Biochemist: The target is small ribosomal subunit protein bS6, with this sequence: MATTKYEVTYIIKPDIDEDNKKALVENYDKVIADNGGTMVESKDWGKRRFAYEIDKYREGTYHIMTFTADNADAVNEFSRLSKIDNAILRSMTVKLDK

The starting minibinder reads: PEISEEEFKRMVETYSPEERKEYLRGVVKEFIAMGQFKEAIIEIMNFVQVLGEEDEDLKEMAVEVRRSQ

Predicted starting complex, target first:
Amino acid sequence: MATTKYEVTYIIKPDIDEDNKKALVENYDKVIADNGGTMVESKDWGKRRFAYEIDKYREGTYHIMTFTADNADAVNEFSRLSKIDNAILRSMTVKLDK
Amino acid sequence: PEISEEEFKRMVETYSPEERKEYLRGVVKEFIAMGQFKEAIIEIMNFVQVLGEEDEDLKEMAVEVRRSQ
């Protein structure tokens, strides 16, 4: 089985307080770990303005997870949970070369 | 590099999908050349809303940014 490196970029609503943002980020880090991912990096890139509104927001907090996994279980679970999470505006997942 | 919301929206509405991607590729190349790799990823994310989270060209651009780091 080949180990694949993934990068997930996701955007958090700007009106979440810092404690809830920390808990949200820790929860998604746990989702990755619980589903076969090995976290390489999980970084807050800060609050940034959008080129135009997303769901009535003009800005959001960007967060980047880089992790490795032997299969897509972690990516799939992140995608499922983030799509029903009102605090997540957008996300993009890419496979990276090792 | 500041573009108004109205100007960005008009550009997106008047460009074809391929023209939007060509514009983005140019911007991404500029950010890579300046060593501004975060800014390149952020710009790609701006286009996710109009091209979709599963667009393979957006993903390829993001991979290129990381290969350049």

Where do they meet?

Structural biologist: Mostly on the target's strands and neighbouring loops. Binder helix 3 lies across the strands, with M45 among target T9, I11, Y62, R90, S91 and M92. Helix 1 reaches the target loop at A51 and Y52, and helix 4 meets target E7, V94 and L96. Every structure and outcome here is computed, with no measurement behind it.

Biochemist: What happens with I41F and V50L?

Structural biologist: A large predicted loss. Binder I41 rests against target W45 and V50 against target Y52, but the variant cannot be placed reliably. Both side chains grow, so crowding is plausible.

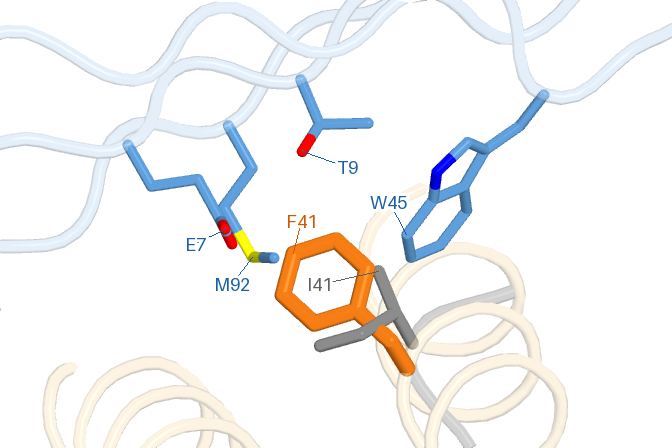
I41F near target E7, T9, W45 and M92, with the old side chain gray, the new one orange and target residues blue. In every panel, a dashed line is a polar contact in that particular model; the text counts only contacts that most of the models share.

Biochemist: And M45K with V50G?

Structural biologist: That ranks far worse, with no dependable pose. Lysine would bring charge into methionine's largely nonpolar seat, while glycine removes the side chain touching target Y52 and may loosen the helix.

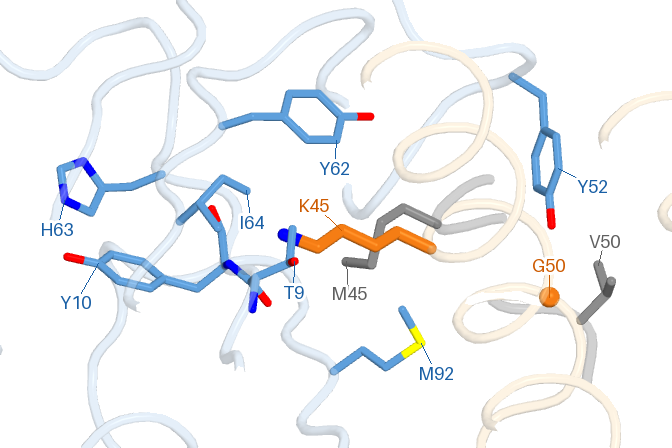
M45K and V50G laid onto the earlier pose, near target T9, Y52, Y62 and M92.

Biochemist: How about M45F and V63D?

Structural biologist: It is predicted to bind far worse, and its position is uncertain. A rigid ring may not fit where methionine bends, and aspartate adds charge where binder V63 grazes target V94, K95 and L96. Either could be responsible.

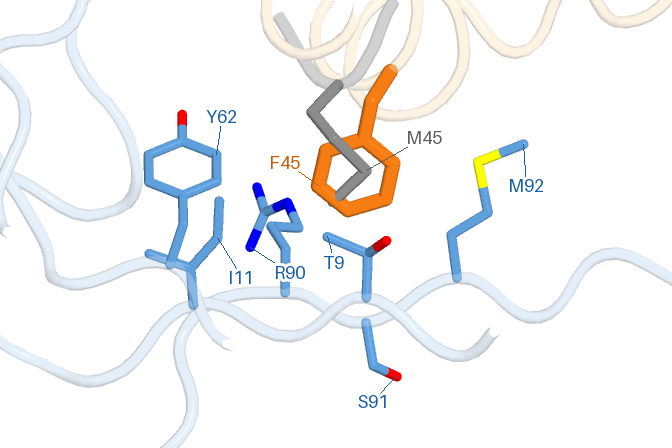
M45F among target T9, I11, Y62, R90, S91 and M92.

Biochemist: What of I42F, K59R, R66V and R67K together?

Structural biologist: The predicted loss is large, with no convincing arrangement to inspect. In the baseline, binder I42 touches target R48 and Y62, K59 touches target V94, and R66 pairs with target E7; R67 has no steady partner. No single mutation can be blamed.

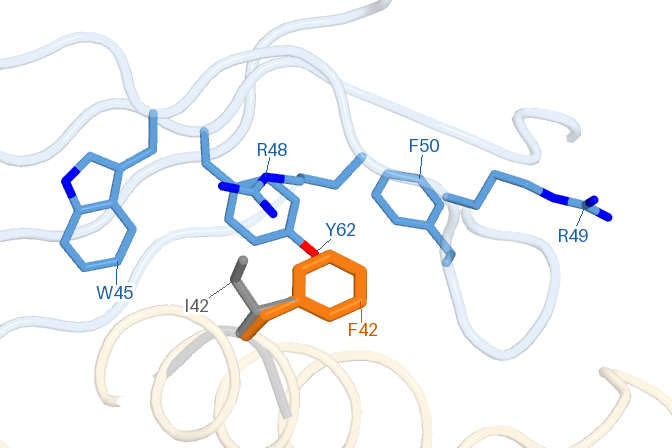
I42F laid onto the earlier pose, beside target W45, R48, F50 and Y62.

Biochemist: And E5K, E39W, I42Q and M45Y?

Structural biologist: This ranks far worse, and the docking is unresolved. Lysine cannot keep binder E5's salt bridge to target R58, tryptophan adds bulk near target R48, and I42 and M45 give way to more polar residues. The starting design remains the baseline.

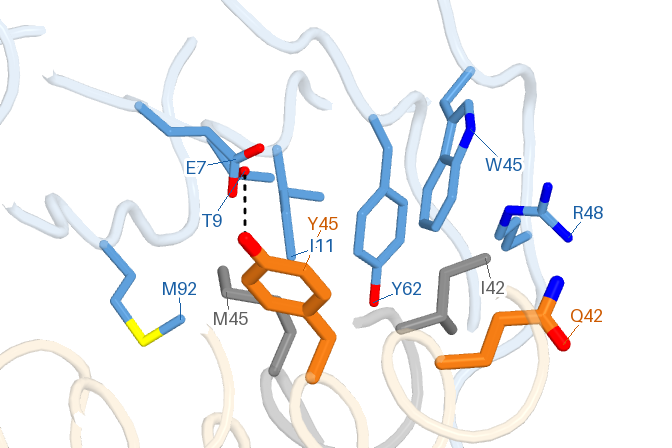
M45Y and I42Q near target T9, I11, W45, R48 and Y62.

Biochemist: What do M11I and P17D do?

Structural biologist: They give a predicted gain and become part of the baseline. Neither position steadily touches the target, before or after, though binder I42 now reaches target W45. An effect on the binder's own fold is possible, but the contacts don't settle it.

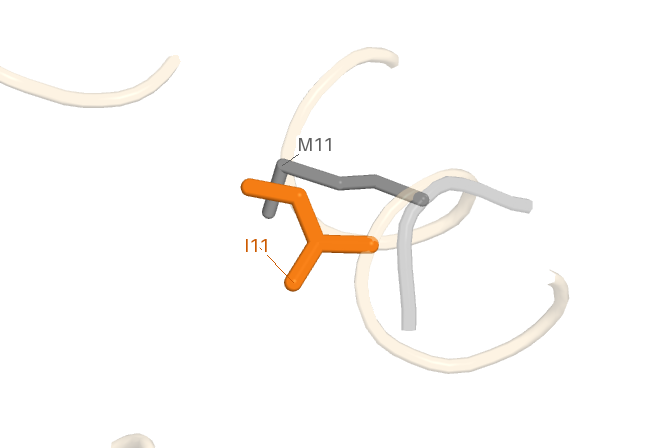
M11I, with no target residue close enough to draw.

Biochemist: How does F8M with Q49T fare?

Structural biologist: It ranks about level, so neither is kept. Binder M8 retains target A51 but lacks phenylalanine's contact with Y52. Binder T49 gives up glutamine's contacts with target Y52 and I54 but hydrogen-bonds to R90. These changes may offset each other.

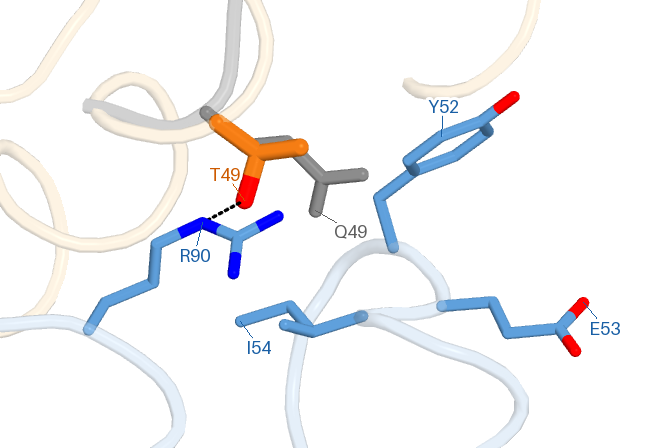
Q49T beside target Y52, E53, I54 and R90.

Biochemist: And Y15M, Q49T, D55N and R66N?

Structural biologist: That variant is predicted to bind better and is the new baseline. Binder T49 hydrogen-bonds to target R90 and touches Y52. Binder N66 keeps target L96 but loses arginine's salt bridge to E7, so that bridge looks dispensable here. Binder positions 15 and 55 make no steady contact. The credit belongs to the set.

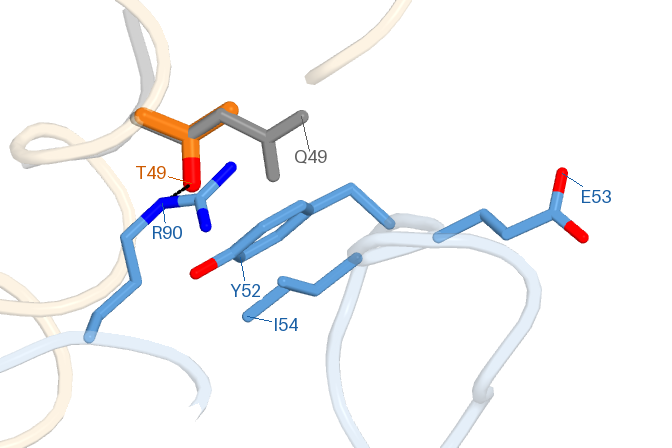
Q49T with target Y52, E53, I54 and R90 around it.

Biochemist: What about F8M alone?

Structural biologist: It ranks better and is carried forward. In this background, binder F8 touches only target Y52, whereas M8 reaches both A51 and Y52, and binder V12 joins in against Y52. Flexible methionine probably lets helix 1 settle more closely on this loop.

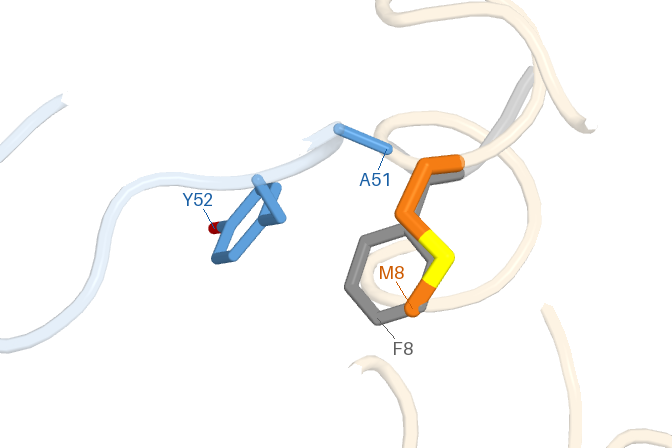
F8M next to target A51 and Y52.

Biochemist: And K9M, next door?

Structural biologist: A large predicted loss. Binder K9 only brushes target Y52, while M9 lies against A51 and Y52. But binder M8 loses both those contacts, and E5 loses its salt bridge to target R58. The new methionine seems to displace its neighbour.

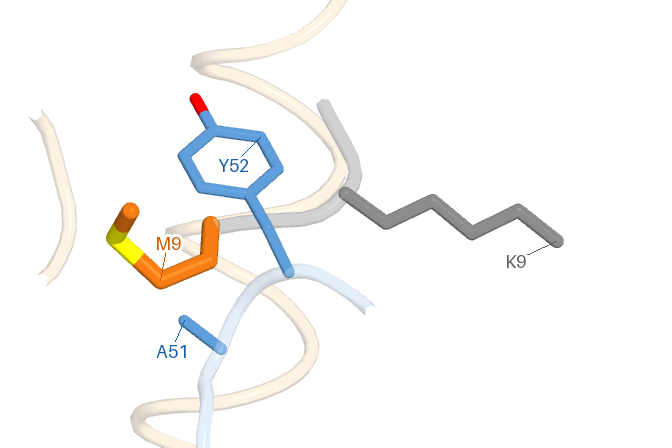
K9M near target A51 and Y52, with the old binder laid onto the new pose.

Biochemist: What comes of Y23K and Q36M?

Structural biologist: The pair ranks far worse. Neither position has a steady target contact in either form, yet binder M8 leaves target A51 and Y52 and V48 leaves target R90, while V50 picks up target Y52. The binder's helices may have shifted, though the contacts don't show why.

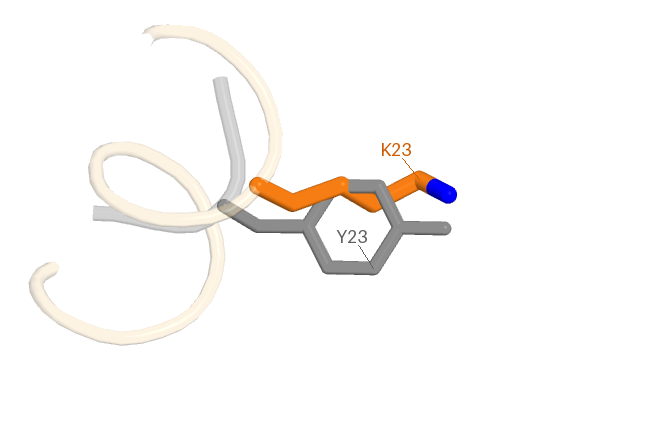
Y23K, with no target residue near enough to show.

Biochemist: How about K38E and T49N?

Structural biologist: It is predicted to bind far worse. Binder K38 sits near the like charge of target R48; glutamate makes a salt bridge there and still touches target W45. Binder N49 keeps the hydrogen bond to target R90 and adds contact with Y52. However, binder V48 loses target R90 and M92, and that packing may matter more than the new charge pair.

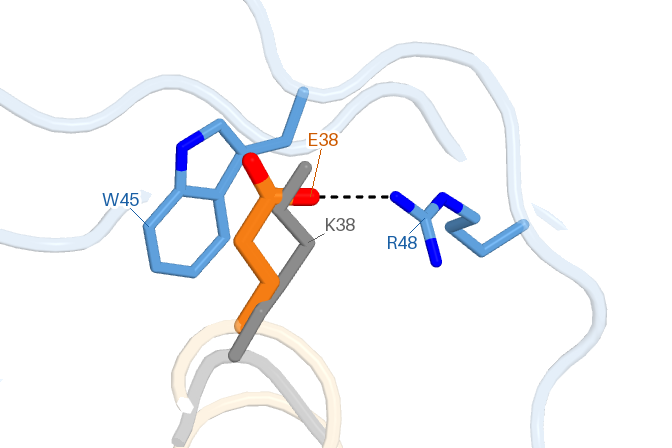
K38E beside target W45 and R48.

Biochemist: And K38Q with M45Y?

Structural biologist: The predicted loss is large. Binder Q38 hydrogen-bonds to target R48, and Y45 to the backbone of target T9 and M92, although it loses R90. Binder N46 and V50 gain contacts with the target loop, but M8 loses target Y52, I44 loses target M92 and V48 loses target R90. The ring may push helix 3 out of place.

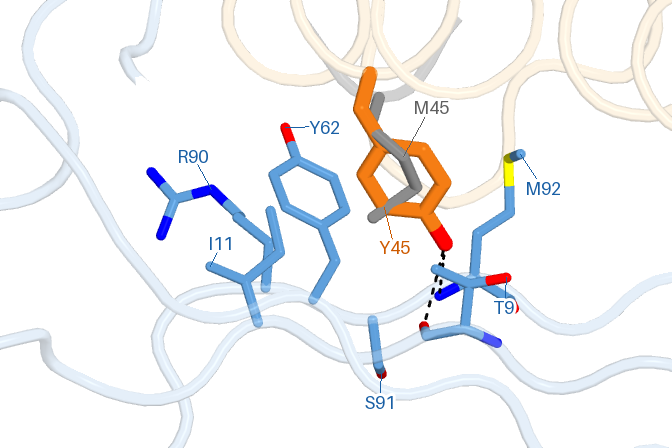
M45Y surrounded by target T9, I11, Y62, R90, S91 and M92.

Biochemist: What does E53Y do alone?

Structural biologist: It ranks far worse, leaving no trustworthy pose. Binder E53 lies against target S91 and hydrogen-bonds to its backbone. A bulky, uncharged tyrosine probably cannot reproduce that anchor.

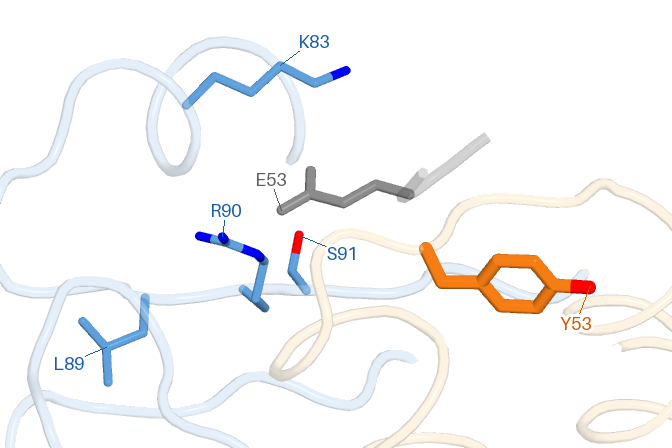
E53Y laid onto the earlier pose, near target K83, L89, R90 and S91.

Biochemist: And T49I?

Structural biologist: Binding is predicted to be far worse. Isoleucine touches target F50 and I54 but has no hydroxyl for threonine's hydrogen bond to target R90, and binder V12 loses target Y52. A polar group seems more useful here than added nonpolar contact.

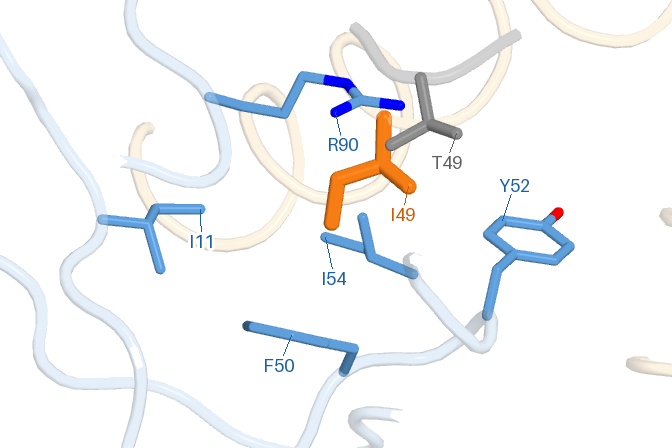
T49I among target I11, F50, Y52, I54 and R90.

Biochemist: What about V12Y and M45W?

Structural biologist: That brings a large predicted loss. Binder Y12 still touches target Y52, W45 keeps methionine's partners, and N46 gains target A51. Yet binder M8 loses target A51 and Y52, and E5 its bridge to target R58. The added bulk may pry helix 1 away.

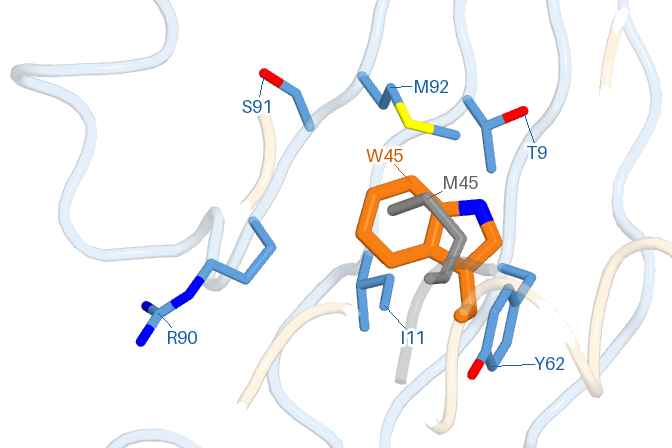
M45W against target T9, I11, Y62, R90, S91 and M92.

Biochemist: Which design is best overall?

Structural biologist: The one carrying F8M, M11I, Y15M, P17D, Q49T, D55N and R66N. It ranks far better than the start, with a confidently predicted interface: PEISEEEMKRIVETMSDEERKEYLRGVVKEFIAMGQFKEAIIEIMNFVTVLGEENEDLKEMAVEVNRSQ

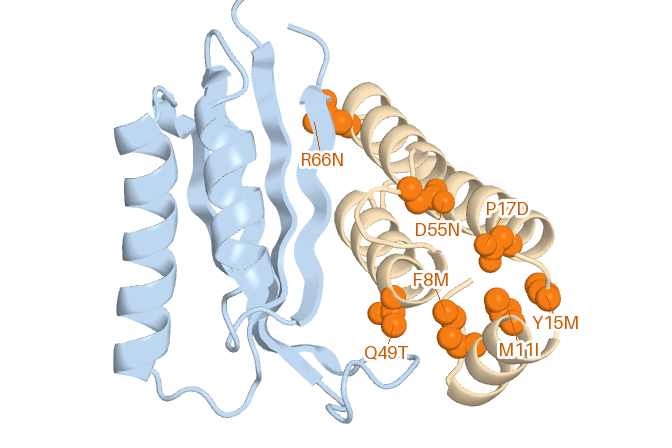
The whole final complex, target pale blue and binder pale orange, with side chains that differ from the start as orange spheres.

Biochemist: So what does this target want from a binder?

Structural biologist: The predictions favor a nonpolar face on helix 3: M45 at the centre, I41 on target W45, I42 on target R48 and Y62, and I44 and V48 on target M92. Every variant replacing M45 ranks far worse, though each carries other mutations. On helix 1, flexible M8 and compact V12 suit the target's A51–Y52 loop.

Around these, the predictions favor small, polar T49 for target R90 and E53 for the backbone of target S91. The final model also pairs binder E5 with target R58, E54 with target K83, and R67 with target D97.

They disfavor methionine at binder position 9, isoleucine at 49, tyrosine at 53 and, less certainly, rings or charge at 45. Above all, they argue against new contacts that come at the expense of the packing around binder M8 and V48.